Mutating a minibinder against 5-formyltetrahydrofolate cyclo-ligase

The target is the Brevibacterium enzyme 5-formyltetrahydrofolate cyclo-ligase: MRPAAVVGYAALPGEPSLDAALRMLLRTQTPVLLPATRKGEPLQLGQVTGPLDDLPRGTWDIREPADPLPAPEALGQVPDADAAGDGETILVLVPGLSYDTRGIRLGNGGGFYDRTFGPQGQFADGPLERLRARLRFVGVCWDEERTDGLPRAAWDLTVRAVLTETGTHLVSSDT

The starting design is a 68-residue minibinder: DVFVEDVDDDNVFIILFLFNEIFGEPVKVDDDDDDDDDDTYVYVFEYEDFIFIIIPTPNRGFIIPYPR

Co-folded model of the target and the binder:
């Protein structure tokens, strides 16, 4: 099922790079959004409309979208699914320092994804429930970065699958 | 349209995931040198009017190469 859009990331050193995959998506005219960070705030998102290498550099000298918006506004511009159900989901690829088998993520300490997408984040408002339901979160890390028993806080974003170079690892349904 | 990408071997999995989840299974095309015992191949993705040829490049870069 083709997603309505893909939210990627501009990889930090040591993270799996999405660049080739994002370029392929852009060539097929699949909407691609990238995050922009603002200290102490949820992520902003912007759609990528030109070459990745032309994007401005922001925090940590990583590429960011040129015209970022608050995440609910940016994702709210993504078209609804058609009658065949194509474009029902928005795929969100989430980087992490580590993931465990329950989908718990160890981030870099900024809390940006948690404040944006976590259960108490921007999409926890009732009016945004329908948009929140379109989001499918997939963690991305190297296989050696998977572990057991990361600490969980109630506000942390969790993912339902983790993608590594060894494959797609579905999360145990243990809540 | 035909697009060719040289992709670090370590990062090919992201492309495989996206196309397998979104666009369908790629076709592996073996190197057709029948005397070559290396299992080198490319991935060919066909979607609508697009053909993507992904050439995995050995990236001898080490995910944890140094200090052990």
């Amino acid at each position: 099922m083709r997603p309505a859009a893909v939210v990627g990331y501009a990889a930090l050193p040591g993270e799996p790079s999405l660049d080739a995959a994002l370029r392929m998506l852009l060539r097929t005219q699949t909407p691609v959004l990238l995050p922009a960070t603002r200290k102490g705030e949820p992520l902003q998102l912007g759609q990528v409309t030109g070459p990745l290498d032309d994007l401005p550099r922001g925090t940590w000298d990583i590429r960011e979208p040129a015209d970022p918006l608050p995440a609910p506004e940016a994702l709210g511009q993504v078209p609804d699914a058609d009658a065949a159900g194509d474009g029902e989901t928005i795929l969100v690829l989430v980087p992490g320092l580590s993931y465990d088998t329950r989908g718990i993520r160890l981030g870099n300490g900024g809390g940006f994804y948690d404040r944006t997408f976590g259960p108490q984040g921007q999409f926890a408002d009732g009016p945004l429930e329908r948009l929140r339901a379109r989001l499918r979160f997939v963690g991305v890390c190297w296989d050696e970065e998977r572990t057991d028993g990361l600490p969980r806080a109630a506000w942390d974003l969790t993912v339902r699958a983790v993608l590594t170079e060894t494959g797609t690892h579905l999360v145990s349904s243990d809540t | 349209d035909v697009f060719v990408e040289d992709v670090d071997d370590d990062n090919v999995f992201i492309i495989l995931f996206l196309f397998n989840e979104i666009f369908g299974e790629p076709v592996k095309v073996d190197d057709d040198d029948d005397d070559d015992d290396d299992d080198t191949y490319v991935y060919v993705f066909e979607y609508e009017d697009f053909i993507f040829i992904i050439i995995p490049t050995p990236n001898r870069g080490f995910i944890i190469p140094y200090p052990r």

The binder lays its helix across a largely nonpolar site that includes the target's Pro16, Ala21, Leu25, Trp142 and Leu163, with Arg2 and Arg136 nearby. Its strands cover the target's Met24, Arg27 and Thr28. All structures and binding effects described here come from computation, not experiment. Each mutant is built on, and compared with, the best design so far, called the current lead.

1. Changing phenylalanine 17 to asparagine in the binder's helix increases predicted affinity. The ring lay against the target's Val138 and Leu163. The amide keeps Leu163, reaches Gly167 and hydrogen bonds to the target's backbone at Thr164 and Glu165, which suggests that this spot suits a polar partner. The whole binder also shifts, so the gain may not be purely local. This mutant becomes the current lead.

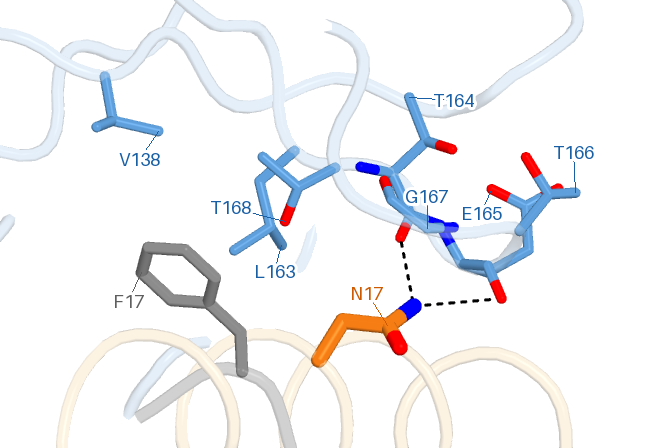
Phenylalanine 17 to asparagine near the target's Val138 and Leu163 through Thr168, with the old side chain gray, the new one orange and target residues blue. Dashes in these pictures mark polar contacts in a single prediction; the discussion ignores those that don't recur across predictions.

2. The helix mutation phenylalanine 13 to serine is expected to reduce affinity. Both side chains touch the target's Glu165, but serine offers much less surface to bury, a possible reason for the decline. The binder's Asn11 also loses contact with the target's Trp142. Phe13 stays.

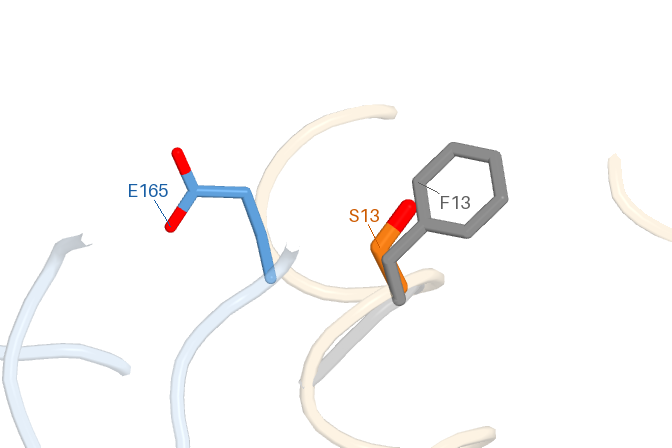
Phenylalanine 13 to serine beside the target's Glu165.

3. A mutant combining isoleucine 14 to valine in the helix with glutamate 48 to serine in a loop is predicted to bind worse. Valine, one carbon shorter, still meets the target's Pro16, Trp142 and Glu165 but no longer Leu163 or Thr164. Serine gives up a salt bridge to the target's Arg2. Either loss could be responsible, and neither mutation is kept.

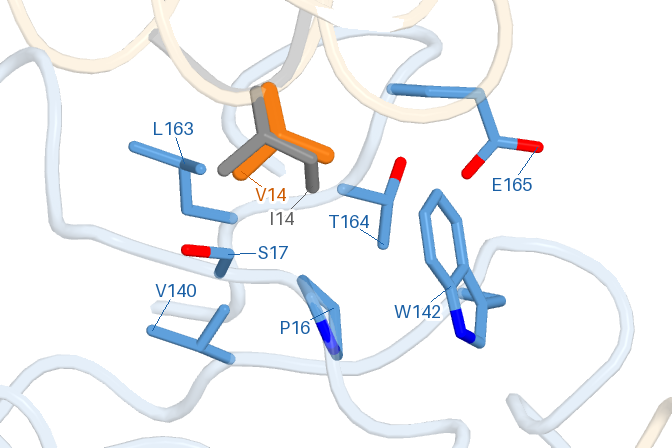
Isoleucine 14 to valine among the target's Pro16, Trp142 and Leu163 through Glu165.

4. Predicted affinity decreases sharply with phenylalanine 52 to proline. The ring rested on the target's Met24 and Thr28, whereas the mutant cannot be placed on the target reliably. Proline lacks a backbone amide hydrogen and fits poorly in strands, so it probably disturbs the binder's sheet as well as removing a broad contact. The lead is unchanged.

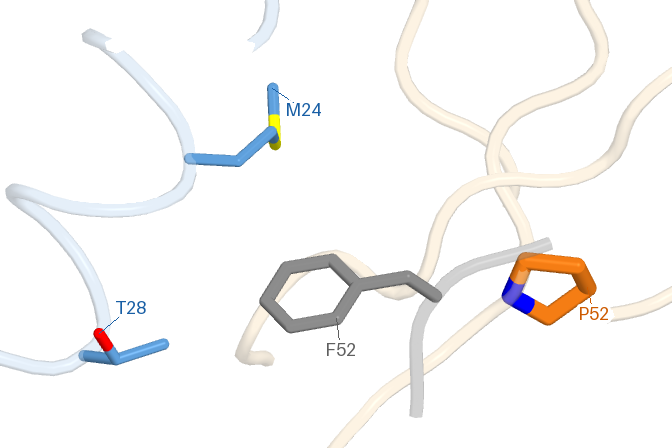
Phenylalanine 52 to proline, overlaid on the earlier design's pose, by the target's Met24 and Thr28.

5. Together, the helix mutations isoleucine 15 to methionine and isoleucine 22 to phenylalanine are predicted to be severely damaging. Ile15 sat against the target's Leu18, Ala20 and Ala21, and Ile22 among its Pro3, Leu25 and Leu91. No trustworthy binding arrangement emerges for the mutant. Longer or bulkier side chains may crowd these spaces, though the blame cannot be assigned to either one. Both isoleucines remain.

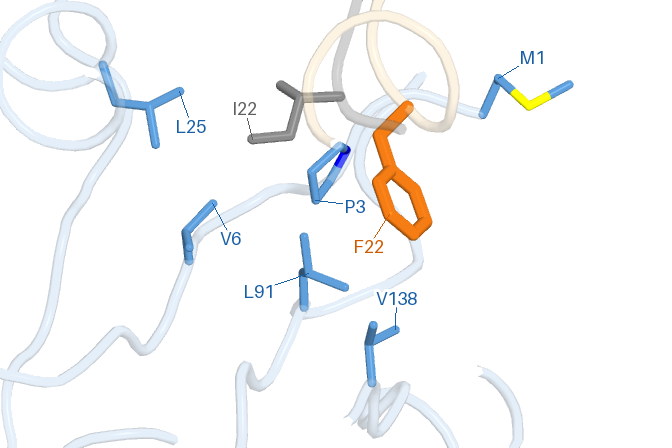
Isoleucine 22 to phenylalanine near the target's Pro3, Val6, Leu25 and Leu91.

6. On a binder strand, phenylalanine 50 to tyrosine leaves predicted affinity essentially unchanged. The ring still lies on the target's Arg27 and Thr28, and the added hydroxyl hydrogen bonds to the backbone of Arg27. The new bond may only repay the cost of taking that hydroxyl out of water. The lead keeps Phe50.

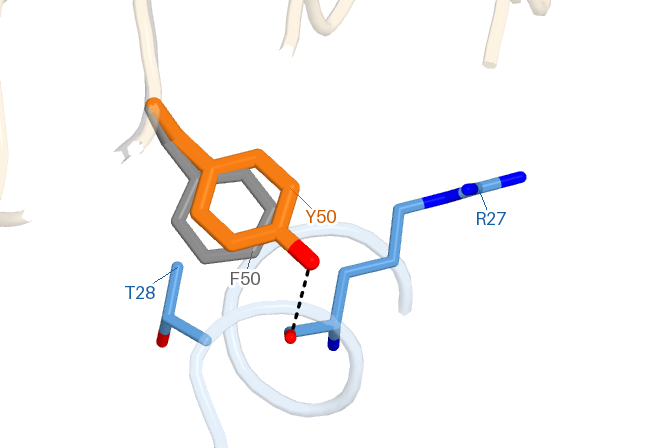
Phenylalanine 50 to tyrosine against the target's Arg27 and Thr28.

7. With isoleucine 15 to glutamine, the binder is predicted to bind worse. Glutamine still touches the target's Leu18 and Ala20 and forms hydrogen bonds to its backbone at Ser17 and Ala21. Elsewhere, however, the binder's Glu21 loses its salt bridge to the target's Arg136, and Ile63 and Pro65 lose the target's Met24 and Arg27, respectively. A compact nonpolar side chain seems to seat the binder better, so Ile15 is retained.

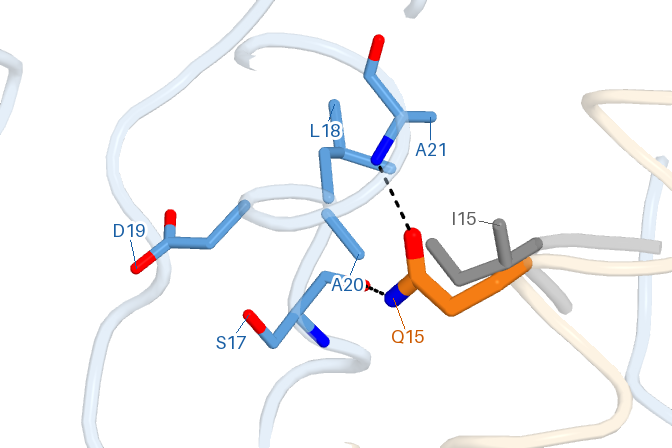
Isoleucine 15 to glutamine alongside the target's Ser17 through Ala21.

8. Replacing proline 65 with leucine, in the binder's last strand, is expected to enhance affinity. Proline touched the target's Met24 and Arg27, and leucine extends that contact to Thr28. Fuller coverage of this target helix, perhaps with a more regular strand, plausibly outweighs a few contacts lost elsewhere. Leu65 joins Asn17 in the current lead.

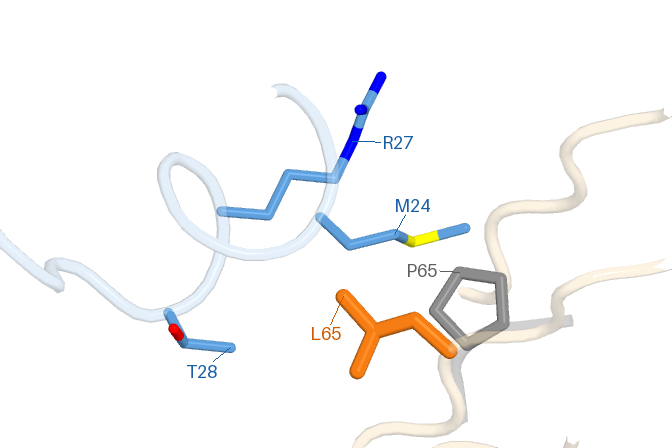
Proline 65 to leucine facing the target's Met24, Arg27 and Thr28.

9. Pairing phenylalanine 13 to leucine in the helix with tyrosine 47 to alanine in a strand is predicted to be advantageous. Leucine maintains the contact with the target's Glu165 and, unlike serine, remains sizeable and nonpolar. Alanine abandons tyrosine's hydrogen bond to the target's Arg2 and its packing against Arg2 and Thr28. That arginine finds new binder partners: Phe23 leans on it, and Asp49 takes over the salt bridge from Glu48. The rearrangement may help, but neither mutation can be credited alone. Both pass into the current lead.

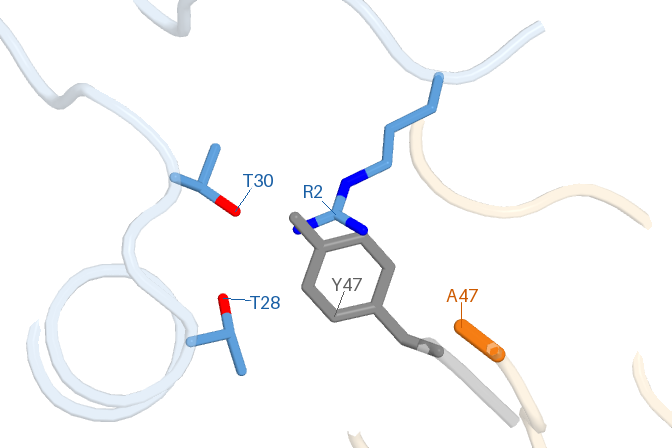
Tyrosine 47 to alanine near the target's Arg2, Thr28 and Thr30.

10. Shrinking phenylalanine 19 to valine in the helix causes a large decrease in predicted affinity. The ring spanned the target's Ala21 and Leu25, while valine only grazes Met24. The binder's Phe3 and Glu5 also come away from Met24. Valine is probably too short to fill the space against the target helix, and it is not adopted.

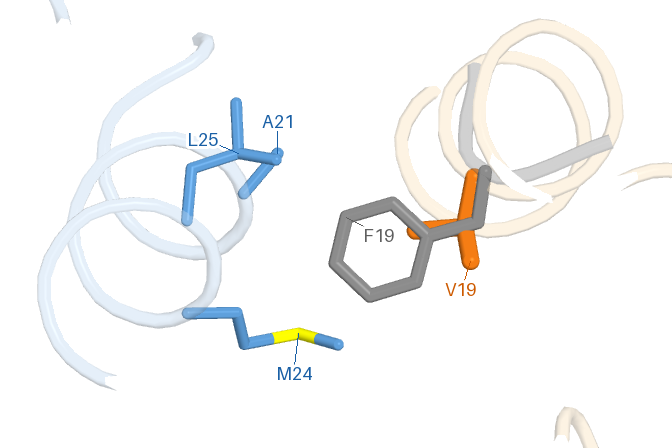
Phenylalanine 19 to valine opposite the target's Ala21, Met24 and Leu25.

11. The mutation isoleucine 22 to leucine is predicted to be tolerated, without a clear gain. Leucine meets the same target residues, Pro3, Leu25 and Leu91, although the binder's Phe19 loses its hold on Leu25. This nonpolar pocket appears to accept either isomer when nothing else changes. The lead keeps Ile22.

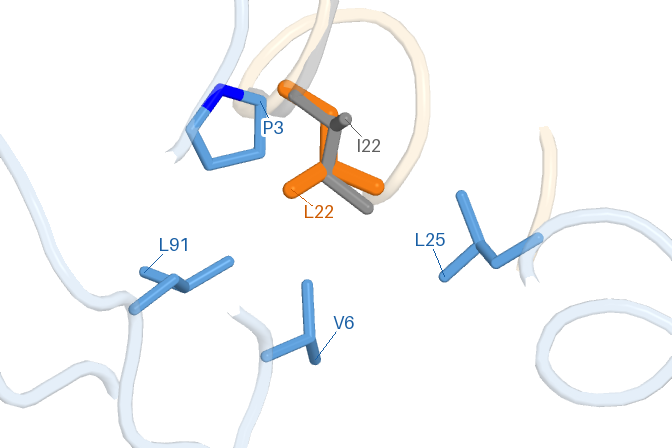
Isoleucine 22 to leucine among the target's Pro3, Val6, Leu25 and Leu91.

12. Predicted affinity holds about level for leucine 18 to isoleucine in the binder's helix. Both side chains nestle against the target's Leu93 and Leu163, so size and nonpolar character may matter more here than branching. The binder's Asn17 drops its hydrogen bond to the target's Glu165 backbone at no evident cost. The mutation is not carried forward.

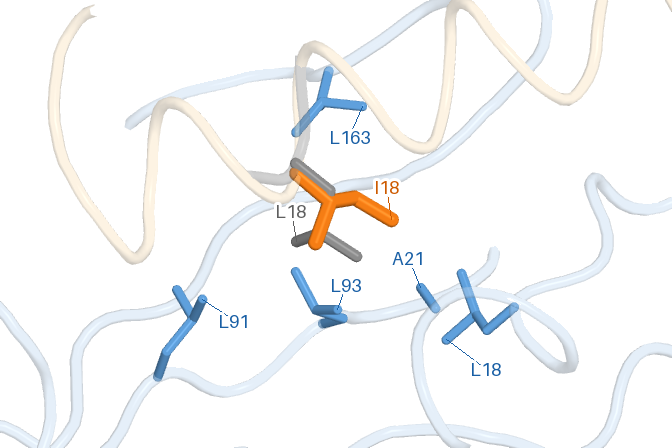
Leucine 18 to isoleucine near the target's Ala21, Leu91, Leu93 and Leu163.

13. Exchanging phenylalanine 23 for methionine in the helix is expected to reduce affinity. The ring pressed against the target's Arg2 and Leu25, but methionine merely brushes Met1 and Arg2. The binder's Phe52 also slips off the target's Thr28. A flat, rigid ring likely covers this surface better than a flexible chain, and Phe23 stays.

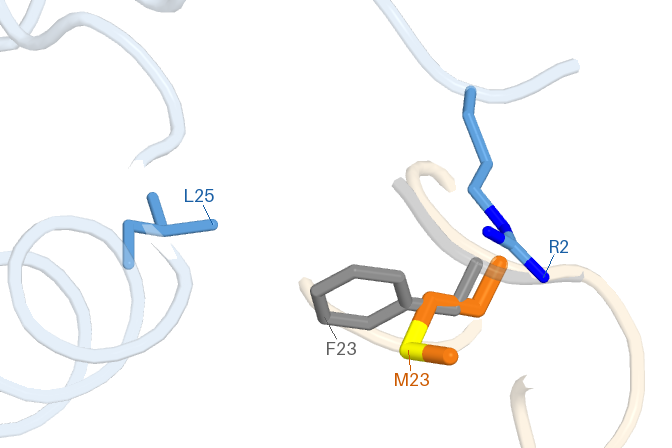
Phenylalanine 23 to methionine beside the target's Arg2 and Leu25.

14. In the binder's first strand, aspartate 6 to glutamate is predicted to be neutral. Neither residue makes a lasting contact with the target and the charge is conserved, so there is little reason for a difference. The lead stands.

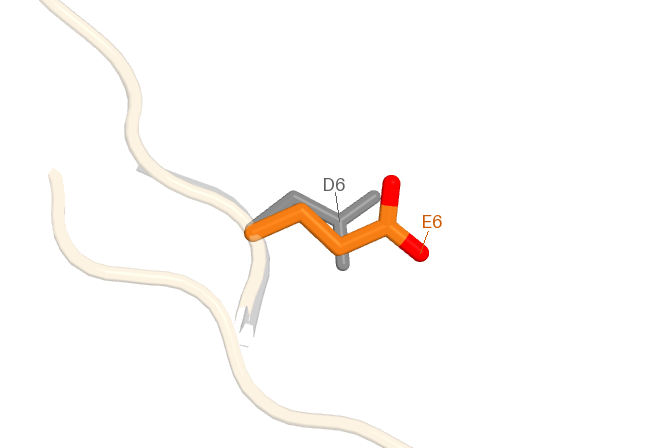
Aspartate 6 to glutamate, with no target residue close enough to draw.

15. A mutant carrying isoleucine 14 to valine and glutamate 21 to isoleucine, both in the helix, is predicted to bind about as well as the current lead. Valine loses the target's Thr164 but this time keeps Leu163. Position 21 trades a salt bridge to the target's Arg136 and a hydrogen bond to Thr168 for packing against Leu91 and Thr168. Nonpolar contact may make up for the lost polar bonds, though the two mutations could also offset each other. Neither is retained.

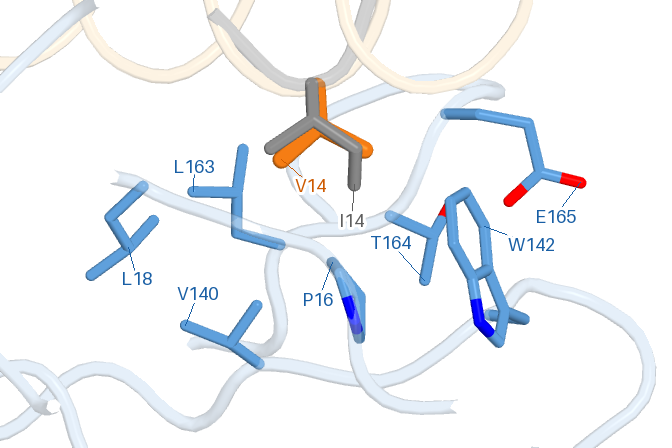
Isoleucine 14 to valine near the target's Pro16, Trp142 and Leu163 through Glu165.

16. Combining isoleucine 22 to leucine with phenylalanine 50 to tyrosine decreases predicted affinity. Leucine preserves the contacts with the target's Pro3, Leu25 and Leu91. Tyrosine keeps the target's Thr28 but loses Arg2, which also parts from the binder's Phe23 and Asp49. Each mutation was neutral alone, but tyrosine was tried before the contacts around Arg2 rearranged. The cause could therefore be either the pairing or the changed surroundings, and the lead stays as it is.

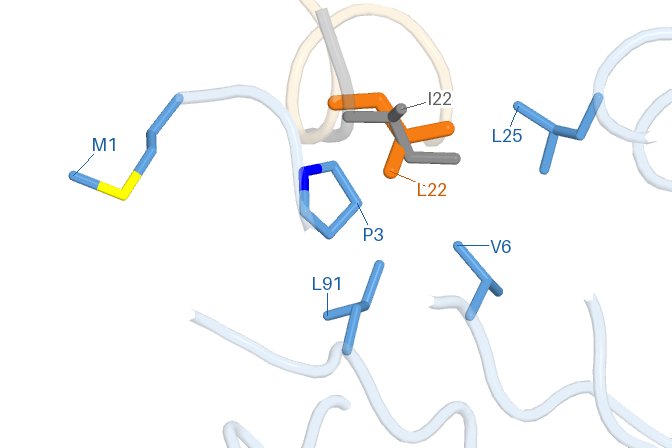
Isoleucine 22 to leucine by the target's Met1, Pro3, Val6, Leu25 and Leu91.

The best design overall is mutant 9: DVFVEDVDDDNVLIILNLFNEIFGEPVKVDDDDDDDDDDTYVYVFEAEDFIFIIIPTPNRGFIILYPR

It carries phenylalanine 13 to leucine, phenylalanine 17 to asparagine, tyrosine 47 to alanine and proline 65 to leucine. It is predicted to bind far better than the starting design, and its interface is modelled with confidence.

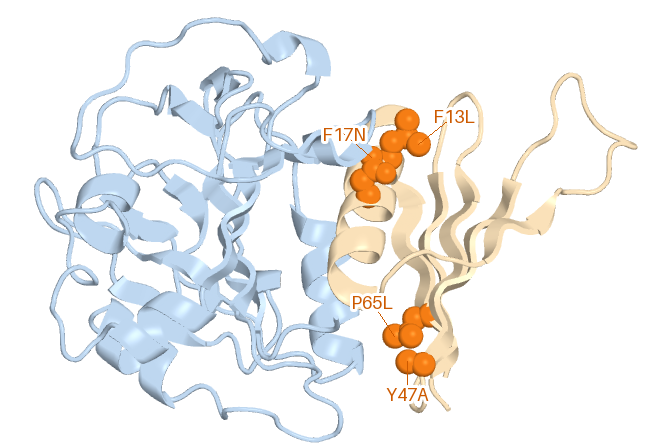
The final complex, with the target pale blue, the binder pale orange and side chains that differ from the start as orange spheres.

For this target, the predictions favor a mostly nonpolar binder helix with one well-placed polar residue, Asn17, bonding to the target's backbone at Thr164 and Glu165. Around it, they favor a sizeable nonpolar side chain at binder position 13 and branched aliphatic ones at 14, 15, 18 and 22, with leucine and isoleucine individually interchangeable at the last two. Aromatic rings at 19 and 23 cover the target's Leu25. On the binder's sheet, Phe52 and Leu65 cover the target's Met24 and Thr28, while Phe50 joins Phe23 and the acidic Asp49 around the target's Arg2. The salt bridge from binder position 21 appears replaceable.

The predictions argue against serine at binder position 13, glutamine at 15, valine at 19, methionine at 23 and proline at strand positions 52 and 65. They also disfavor methionine at 15 with phenylalanine at 22, valine at 14 with serine at 48, and leucine at 22 with tyrosine at 50. An added hydrogen bond does not by itself raise predicted affinity, and mutations that are neutral separately need checking again in combination.